User: The target is a DNA-binding PadR family transcriptional regulator from Microbacteriaceae, possibly just one domain of it.

Its sequence is: MADNEMREPTFLVLAALADGPKHGYALIGEAETLSGGRVRLAVGTLYAALQRLAEQGLVREHGTEVVDGRHRRYHELTDAGAQALEAEAARLEQNAREARVRLGRRSRPASALRADQGGLGSGASRLRVRTAGAAS

The starting minibinder, 67 residues long, is: PSIRELFERLWREVVARVGDGTQSDYLAEASAILRREQGGLDPDEFTRLELDFLDYVIDSYRERAAQ

This is the structural model for those sequences.
Amino acid sequence: MADNEMREPTFLVLAALADGPKHGYALIGEAETLSGGRVRLAVGTLYAALQRLAEQGLVREHGTEVVDGRHRRYHELTDAGAQALEAEAARLEQNAREARVRLGRRSRPASALRADQGGLGSGASRLRVRTAGAAS
Amino acid sequence: PSIRELFERLWREVVARVGDGTQSDYLAEASAILRREQGGLDPDEFTRLELDFLDYVIDSYRERAAQ
Repeated sequence: MADNEMREPTFLVLAALADGPKHGYALIGEAETLSGGRVRLAVGTLYAALQRLAEQGLVREHGTEVVDGRHRRYHELTDAGAQALEAEAARLEQNAREARVRLGRRSRPASALRADQGGLGSGASRLRVRTAGAAS
Repeated sequence: PSIRELFERLWREVVARVGDGTQSDYLAEASAILRREQGGLDPDEFTRLELDFLDYVIDSYRERAAQ
């Protein structure tokens, strides 16, 4: 079964809806905030995601509100959408945990093997001994 | 011109360009037309206008398809 991984824009839209119904402008702002400024959804990308999510039963139209004479379409998460978001969050958390375990191994072995720099105690070679660069 | 007048004019252009097409075809063309007509707006203002127009287009498309 090719149950594909959720794309980041889709994840951000679901996450933005997790705490209540929102209209499109709010979703773009929330996705940007949730991604730490990395993702600013184009309107077309948002609508494609919402249409796909609605077809999958993960979101639905919540209703319309009139603000300053403009009609705003609101979207909301279904129970199935919440379950899908929860499952993807768990998968991402497991992947992040594994990556950090492996990075921990790199820092310790690199520090243990730095024989050519460890004995200097003076001078510029200390800059490389910081091993922060080994993690970066 | 009012937002309603703008949307009604642009909607006619979308219909003329797309004709027999899907909702996705209508939304893609609507975004392109709005960008050509109003792309000089402040980015946040354009985003708000685009979202409003695409919601208008969805409603108009559904209404047209129900006939």

Where do they meet?

Model: The site combines a largely nonpolar helical patch, including target G24, Y25, I28, V43 and Y47, with strands bearing target E61 and the basic stretch R70, H71, R72 and R73. The binder faces it mainly with helix 3. All structures and binding effects here are inferred by computation, not observed in experiments.

User: With the starting design as the baseline, what does D44E in helix 3 do?

Model: Predicted binding is about the same. Binder D44 only grazes target Y25, whereas the longer glutamate hydrogen-bonds to it and forms a salt bridge with target R40. The added contacts bring no clear benefit, so D44 stays.

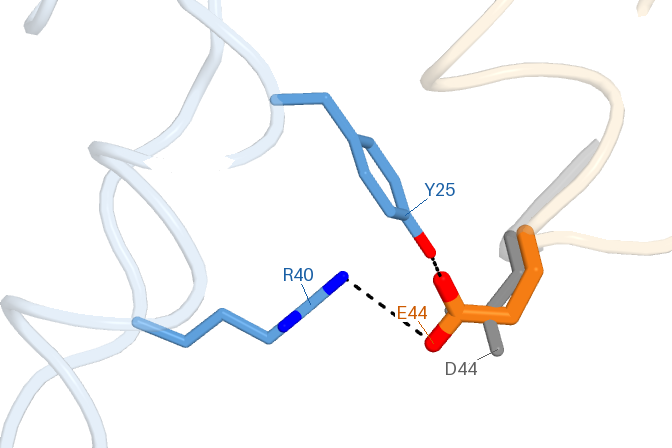
D44E is shown with target Y25 and R40, with the old side chain gray, the new one orange and target residues blue. The close-ups each come from a single predicted structure, whose polar contacts are dashed; the text counts only contacts that most of the models share.

User: What about R48K with L51P, in the same helix?

Model: This mutant ranks worse and is dropped. Lysine still rests against target Y25 but lacks arginine's hydrogen bond to it. Proline loses leucine's packing against target I28 and Y47, and may strain the helix. Elsewhere, binder E45 gains a salt bridge to target R70, while binder D55 loses one to target R73. Neither change can be blamed alone.

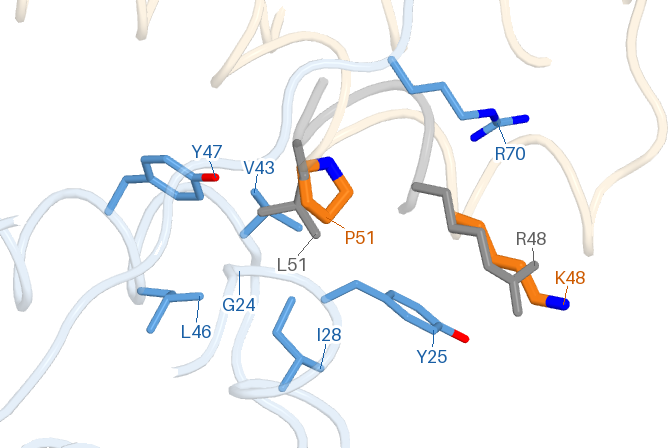
L51P and R48K appear with target G24, Y25, I28, V43, L46, Y47 and R70.

User: And L51F by itself?

Model: It is predicted to weaken binding, so leucine remains. Binder L51 nestles among target G24, Y25, I28, V43 and Y47. Phenylalanine keeps these neighbors and adds target L46, but a backbone hydrogen bond with target Y47 disappears. The ring may be too bulky here.

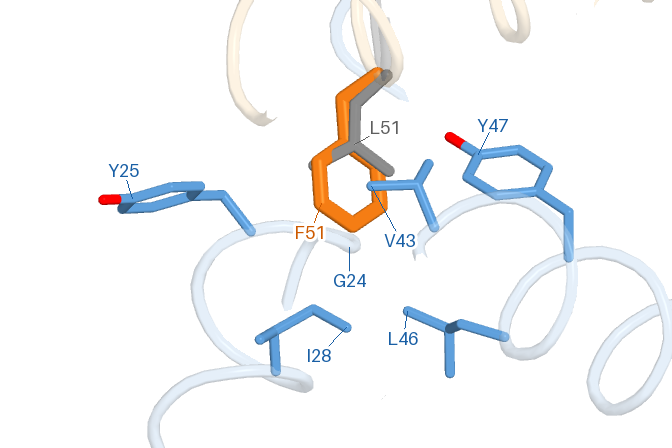
L51F is drawn among target G24, Y25, I28, V43, L46 and Y47.

User: How does L51V fare?

Model: It ranks better and becomes the baseline. Valine retains packing against target G24, Y25 and V43 while giving up I28 and Y47, and binder D55 now lies against target Y47. A smaller nonpolar side chain may let the helix settle more comfortably.

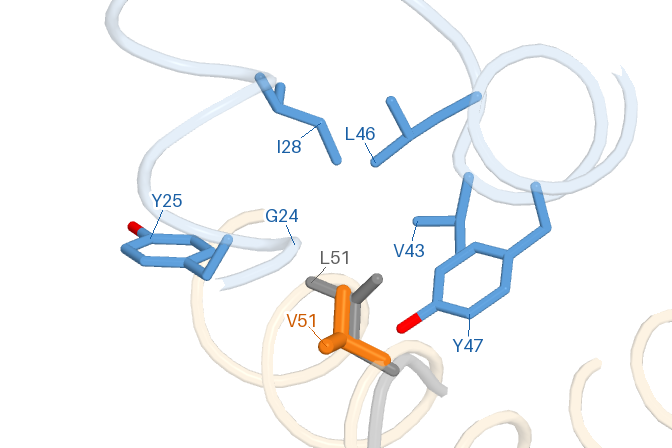
L51V is drawn among target G24, Y25, I28, V43, L46 and Y47.

User: What happens with R35K in helix 2 and G40D in the following loop?

Model: The ranking hardly moves, and neither change is kept. Neither position makes a lasting contact with the target before or after, which probably explains the indifference.

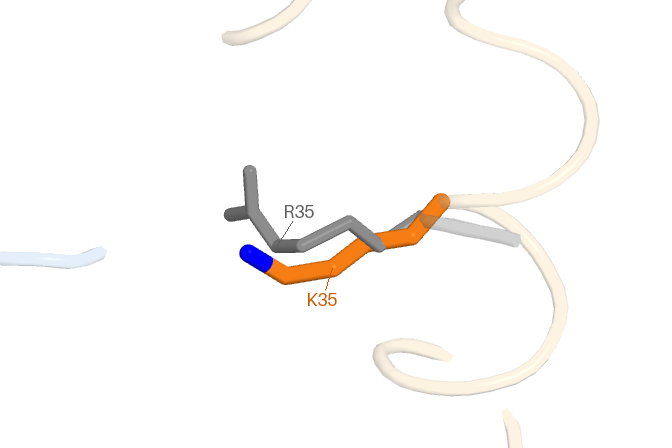
R35K is shown with no target residue near enough to draw.

User: What does D44E do now that valine is in place?

Model: It is about level with the baseline by the score. Glutamate again turns a glancing contact with target Y25 into a hydrogen bond, and binder D52 gains a salt bridge to target R72. Such polar bonds may only repay the cost of shedding water. D44 stays.

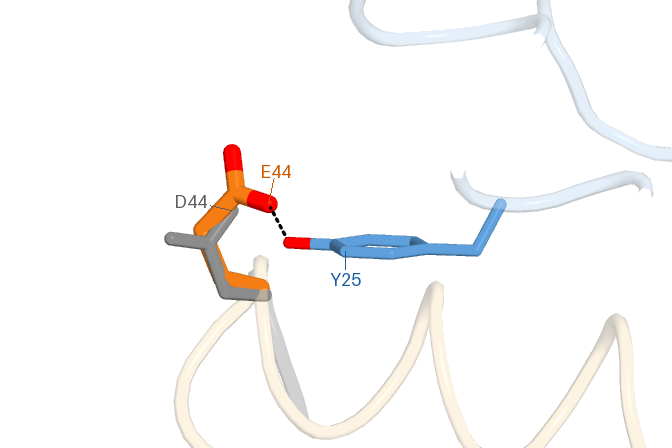
D44E appears beside target Y25.

User: And E50H together with L54F, both in helix 3?

Model: Predicted binding is stronger, and both join the baseline. The partners are unchanged: binder position 50 leans on target V43, and position 54 on target V43 and Y47. Histidine removes a negative charge beside a nonpolar side chain, while phenylalanine offers the tyrosine a broad aromatic surface. Either or both could account for the gain.

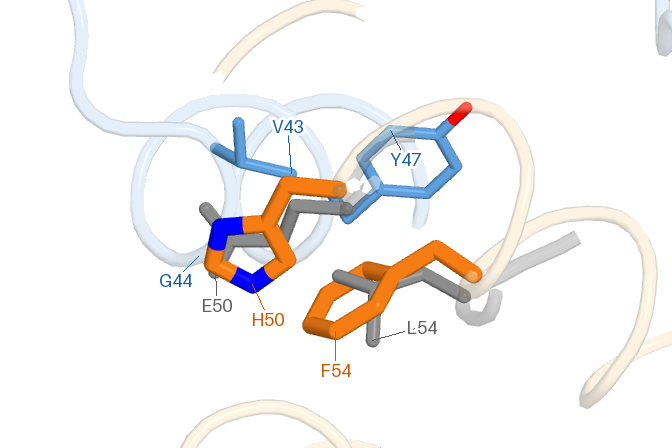
L54F and E50H are shown with target V43, G44 and Y47.

User: How about F54W with R62H, farther along that helix?

Model: This mutant is far inferior by the score and is discarded. Tryptophan keeps target V43 and Y47 and reaches G44, and binder T47 gains a hydrogen bond to target R40. Histidine, however, loses the salt bridge from binder R62 to target E61 and finds no replacement. That loss, tryptophan's bulk or both may be responsible.

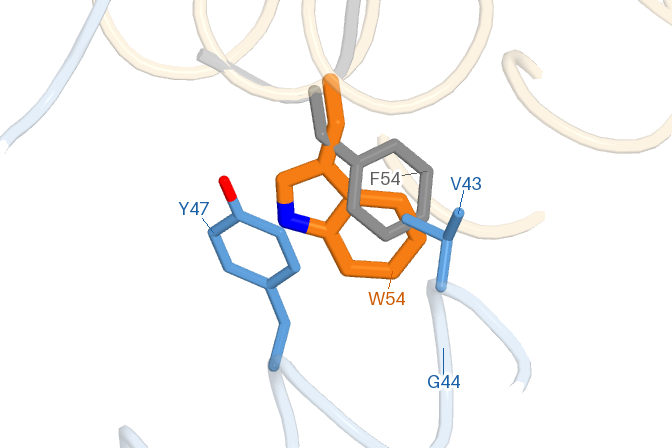
F54W is shown with target V43, G44 and Y47.

User: What do I58W and D59Q do in helix 3?

Model: They are predicted to weaken binding, so the baseline holds. Tryptophan lies against target Y47 and R73, as isoleucine does. Binder D59 has a salt bridge to target R73 and a hydrogen bond to target H71, but neutral glutamine only hydrogen-bonds to R73. Binder D55 and Y56 also part from H71, although binder F7 gains packing with target R70 and binder R48 a hydrogen bond to target Y25. The lost charge is a plausible cause, but is not isolated.

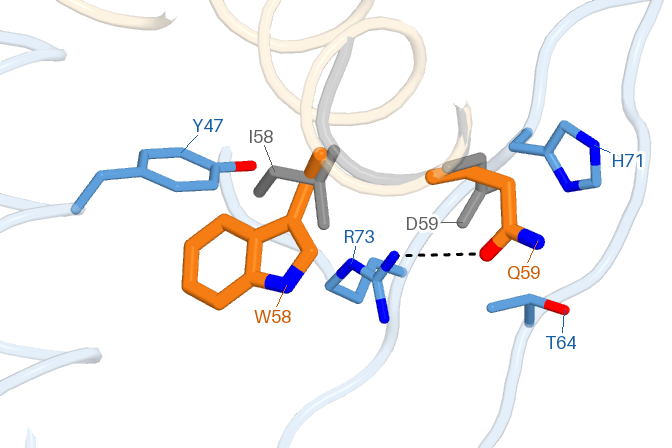
I58W and D59Q appear with target Y47, T64, H71 and R73.

User: And the nearby Y56L?

Model: It ranks about the same and is not adopted. Leucine takes over tyrosine's packing against target H71, and binder R4 settles against target G69. An aromatic ring seems unnecessary here.

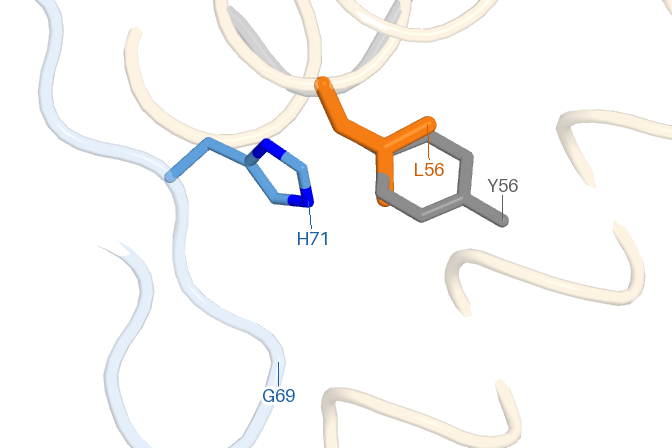
Y56L is drawn with target G69 and H71.

User: What about D44S?

Model: Predicted binding is essentially unchanged, so D44 remains. Serine, like aspartate, merely brushes target Y25. Together with the glutamate mutants, this suggests a tolerant position.

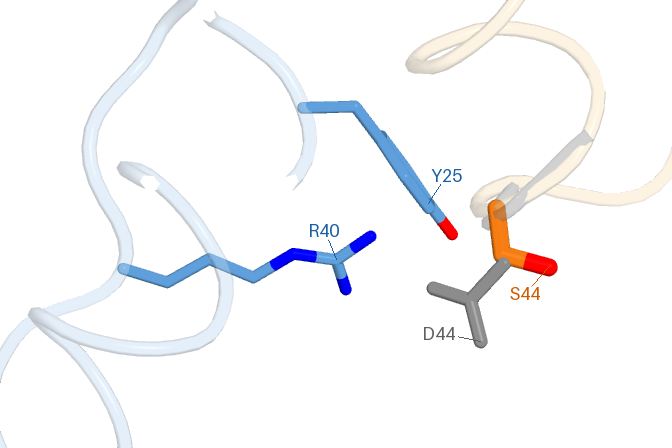
D44S is drawn with target Y25 and R40.

User: How does H50F with R62G compare?

Model: It ranks far worse and is set aside. Phenylalanine rests on target V43 just as histidine does, but glycine gives up the salt bridge to target E61 and may loosen the helix. Both mutants lacking binder R62 fall sharply, which suggests that it matters, though each carries another change.

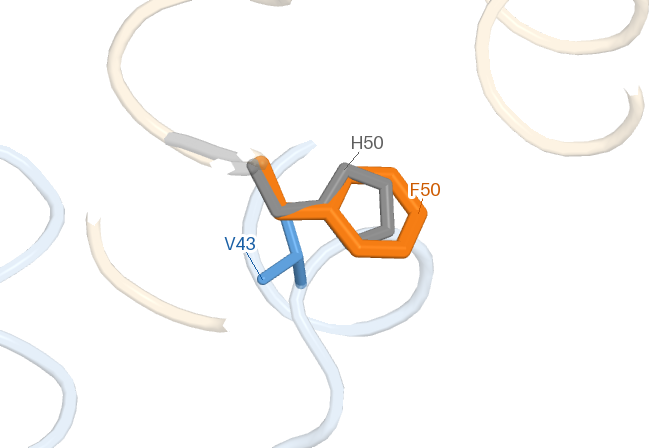
H50F appears beside target V43.

User: What happens with R4K in helix 1, plus Y56Q?

Model: The mutant roughly ties with the baseline, which stays. Lysine loses arginine's faint contact with target D68 and G69, and glutamine only skims target H71, where tyrosine packs. Binder R48 gains a hydrogen bond to target Y25. The diminished contacts appear dispensable.

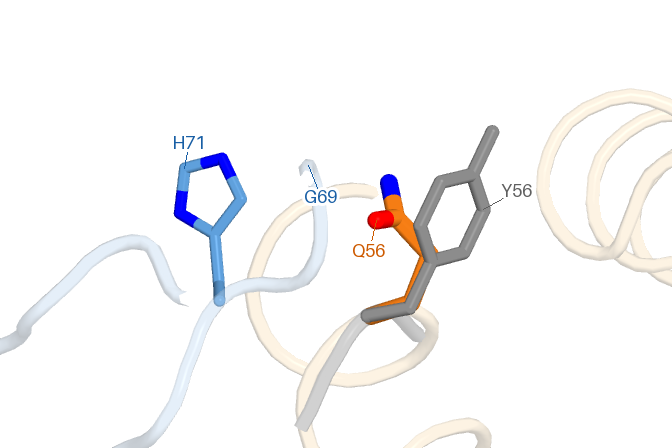
Y56Q is shown with target G69 and H71.

User: And V51N?

Model: Predicted binding is far weaker, so valine is retained. Its packing against target G24, Y25 and V43 shrinks to a light touch on Y25. Asparagine is similar in size, so its polar amide probably suits this nonpolar patch poorly.

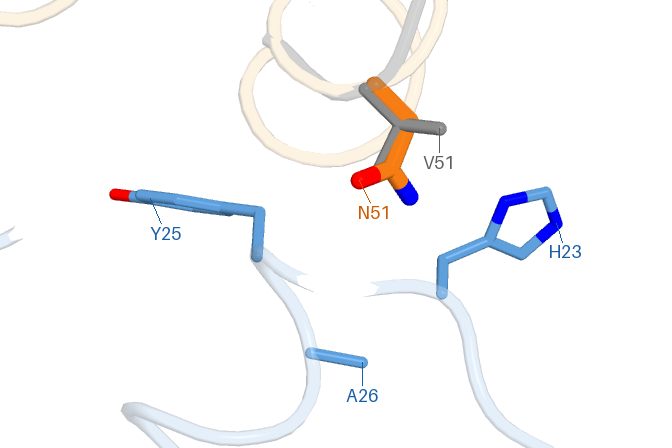
V51N is shown with target H23, Y25 and A26, with the old binder overlaid on the new pose.

User: What about I3K in helix 1, with Y56F?

Model: There is little difference by the score, and neither is carried forward. Lysine preserves isoleucine's packing against target R70 but brings a like charge close. Phenylalanine loses hold of target H71, as do the packing from binder D55 and the hydrogen bond from binder D59. The contacts do not explain why this costs so little.

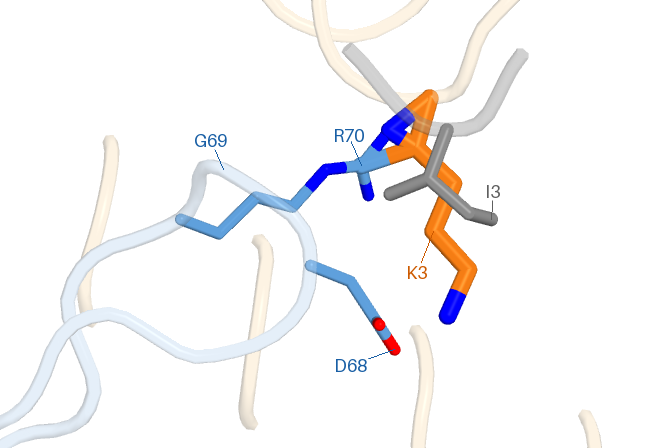
I3K is drawn with target D68, G69 and R70.

User: What if H50E and V51L restore those starting residues?

Model: The mutant ranks worse, leaving the baseline intact. Glutamate still meets target V43, and leucine regains target I28 and Y47. Binder R48 adds a hydrogen bond to target Y25, and binder D52 a salt bridge to target R72. Despite these extra contacts, the result agrees with the earlier preference for valine, while position 50's share remains unresolved.

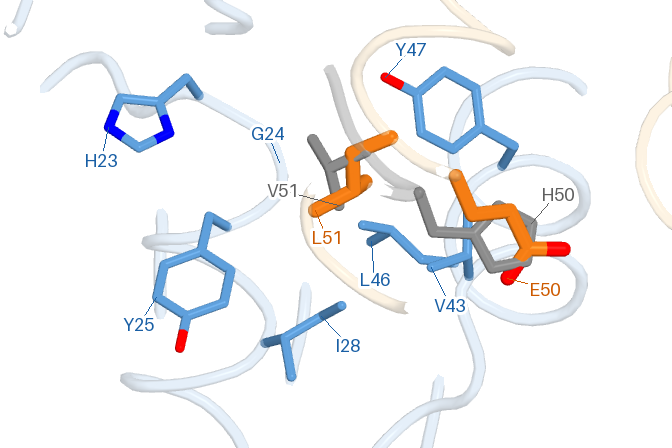
V51L and H50E appear with target H23, G24, Y25, I28, V43, L46 and Y47.

User: Which design is best overall?

Model: The one carrying E50H, L51V and L54F, which ranks far better than the start and has a confidently predicted interface.

Its sequence is: PSIRELFERLWREVVARVGDGTQSDYLAEASAILRREQGGLDPDEFTRLHVDFFDYVIDSYRERAAQ

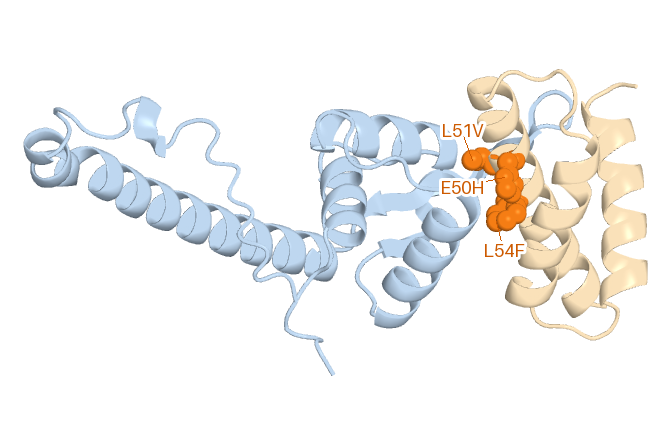
The whole final complex shows the target in pale blue and the binder in pale orange, with side chains that differ from the start as orange spheres.

User: What does this target want from a binder?

Model: The predictions favor a helix that offers nonpolar side chains to the helical patch and complementary charges to the strands. The clearest preference is for compact, hydrophobic valine at binder position 51, against target G24, Y25 and V43. Binder H50 and F54 are favored as a pair over target V43 and Y47. On either side, binder T47 and R48 rest on target Y25, and binder I58 on target Y47 and R73.

Along the strands, acidic binder D52 pairs with target R70, binder D55 and D59 engage target H71 and R73, and basic binder R62 pairs with target E61. Support for these is less direct, since none is changed alone. Binder positions 3, 4, 35, 40, 44 and 56 tolerate the changes tried.

The predictions disfavor a bulky ring or polar amide at position 51. They also disfavor the combinations that put proline there, place tryptophan at 54 or 58, or remove the charge of binder D59 or R62. How well a side chain fits appears to matter more than how many neighbors it touches.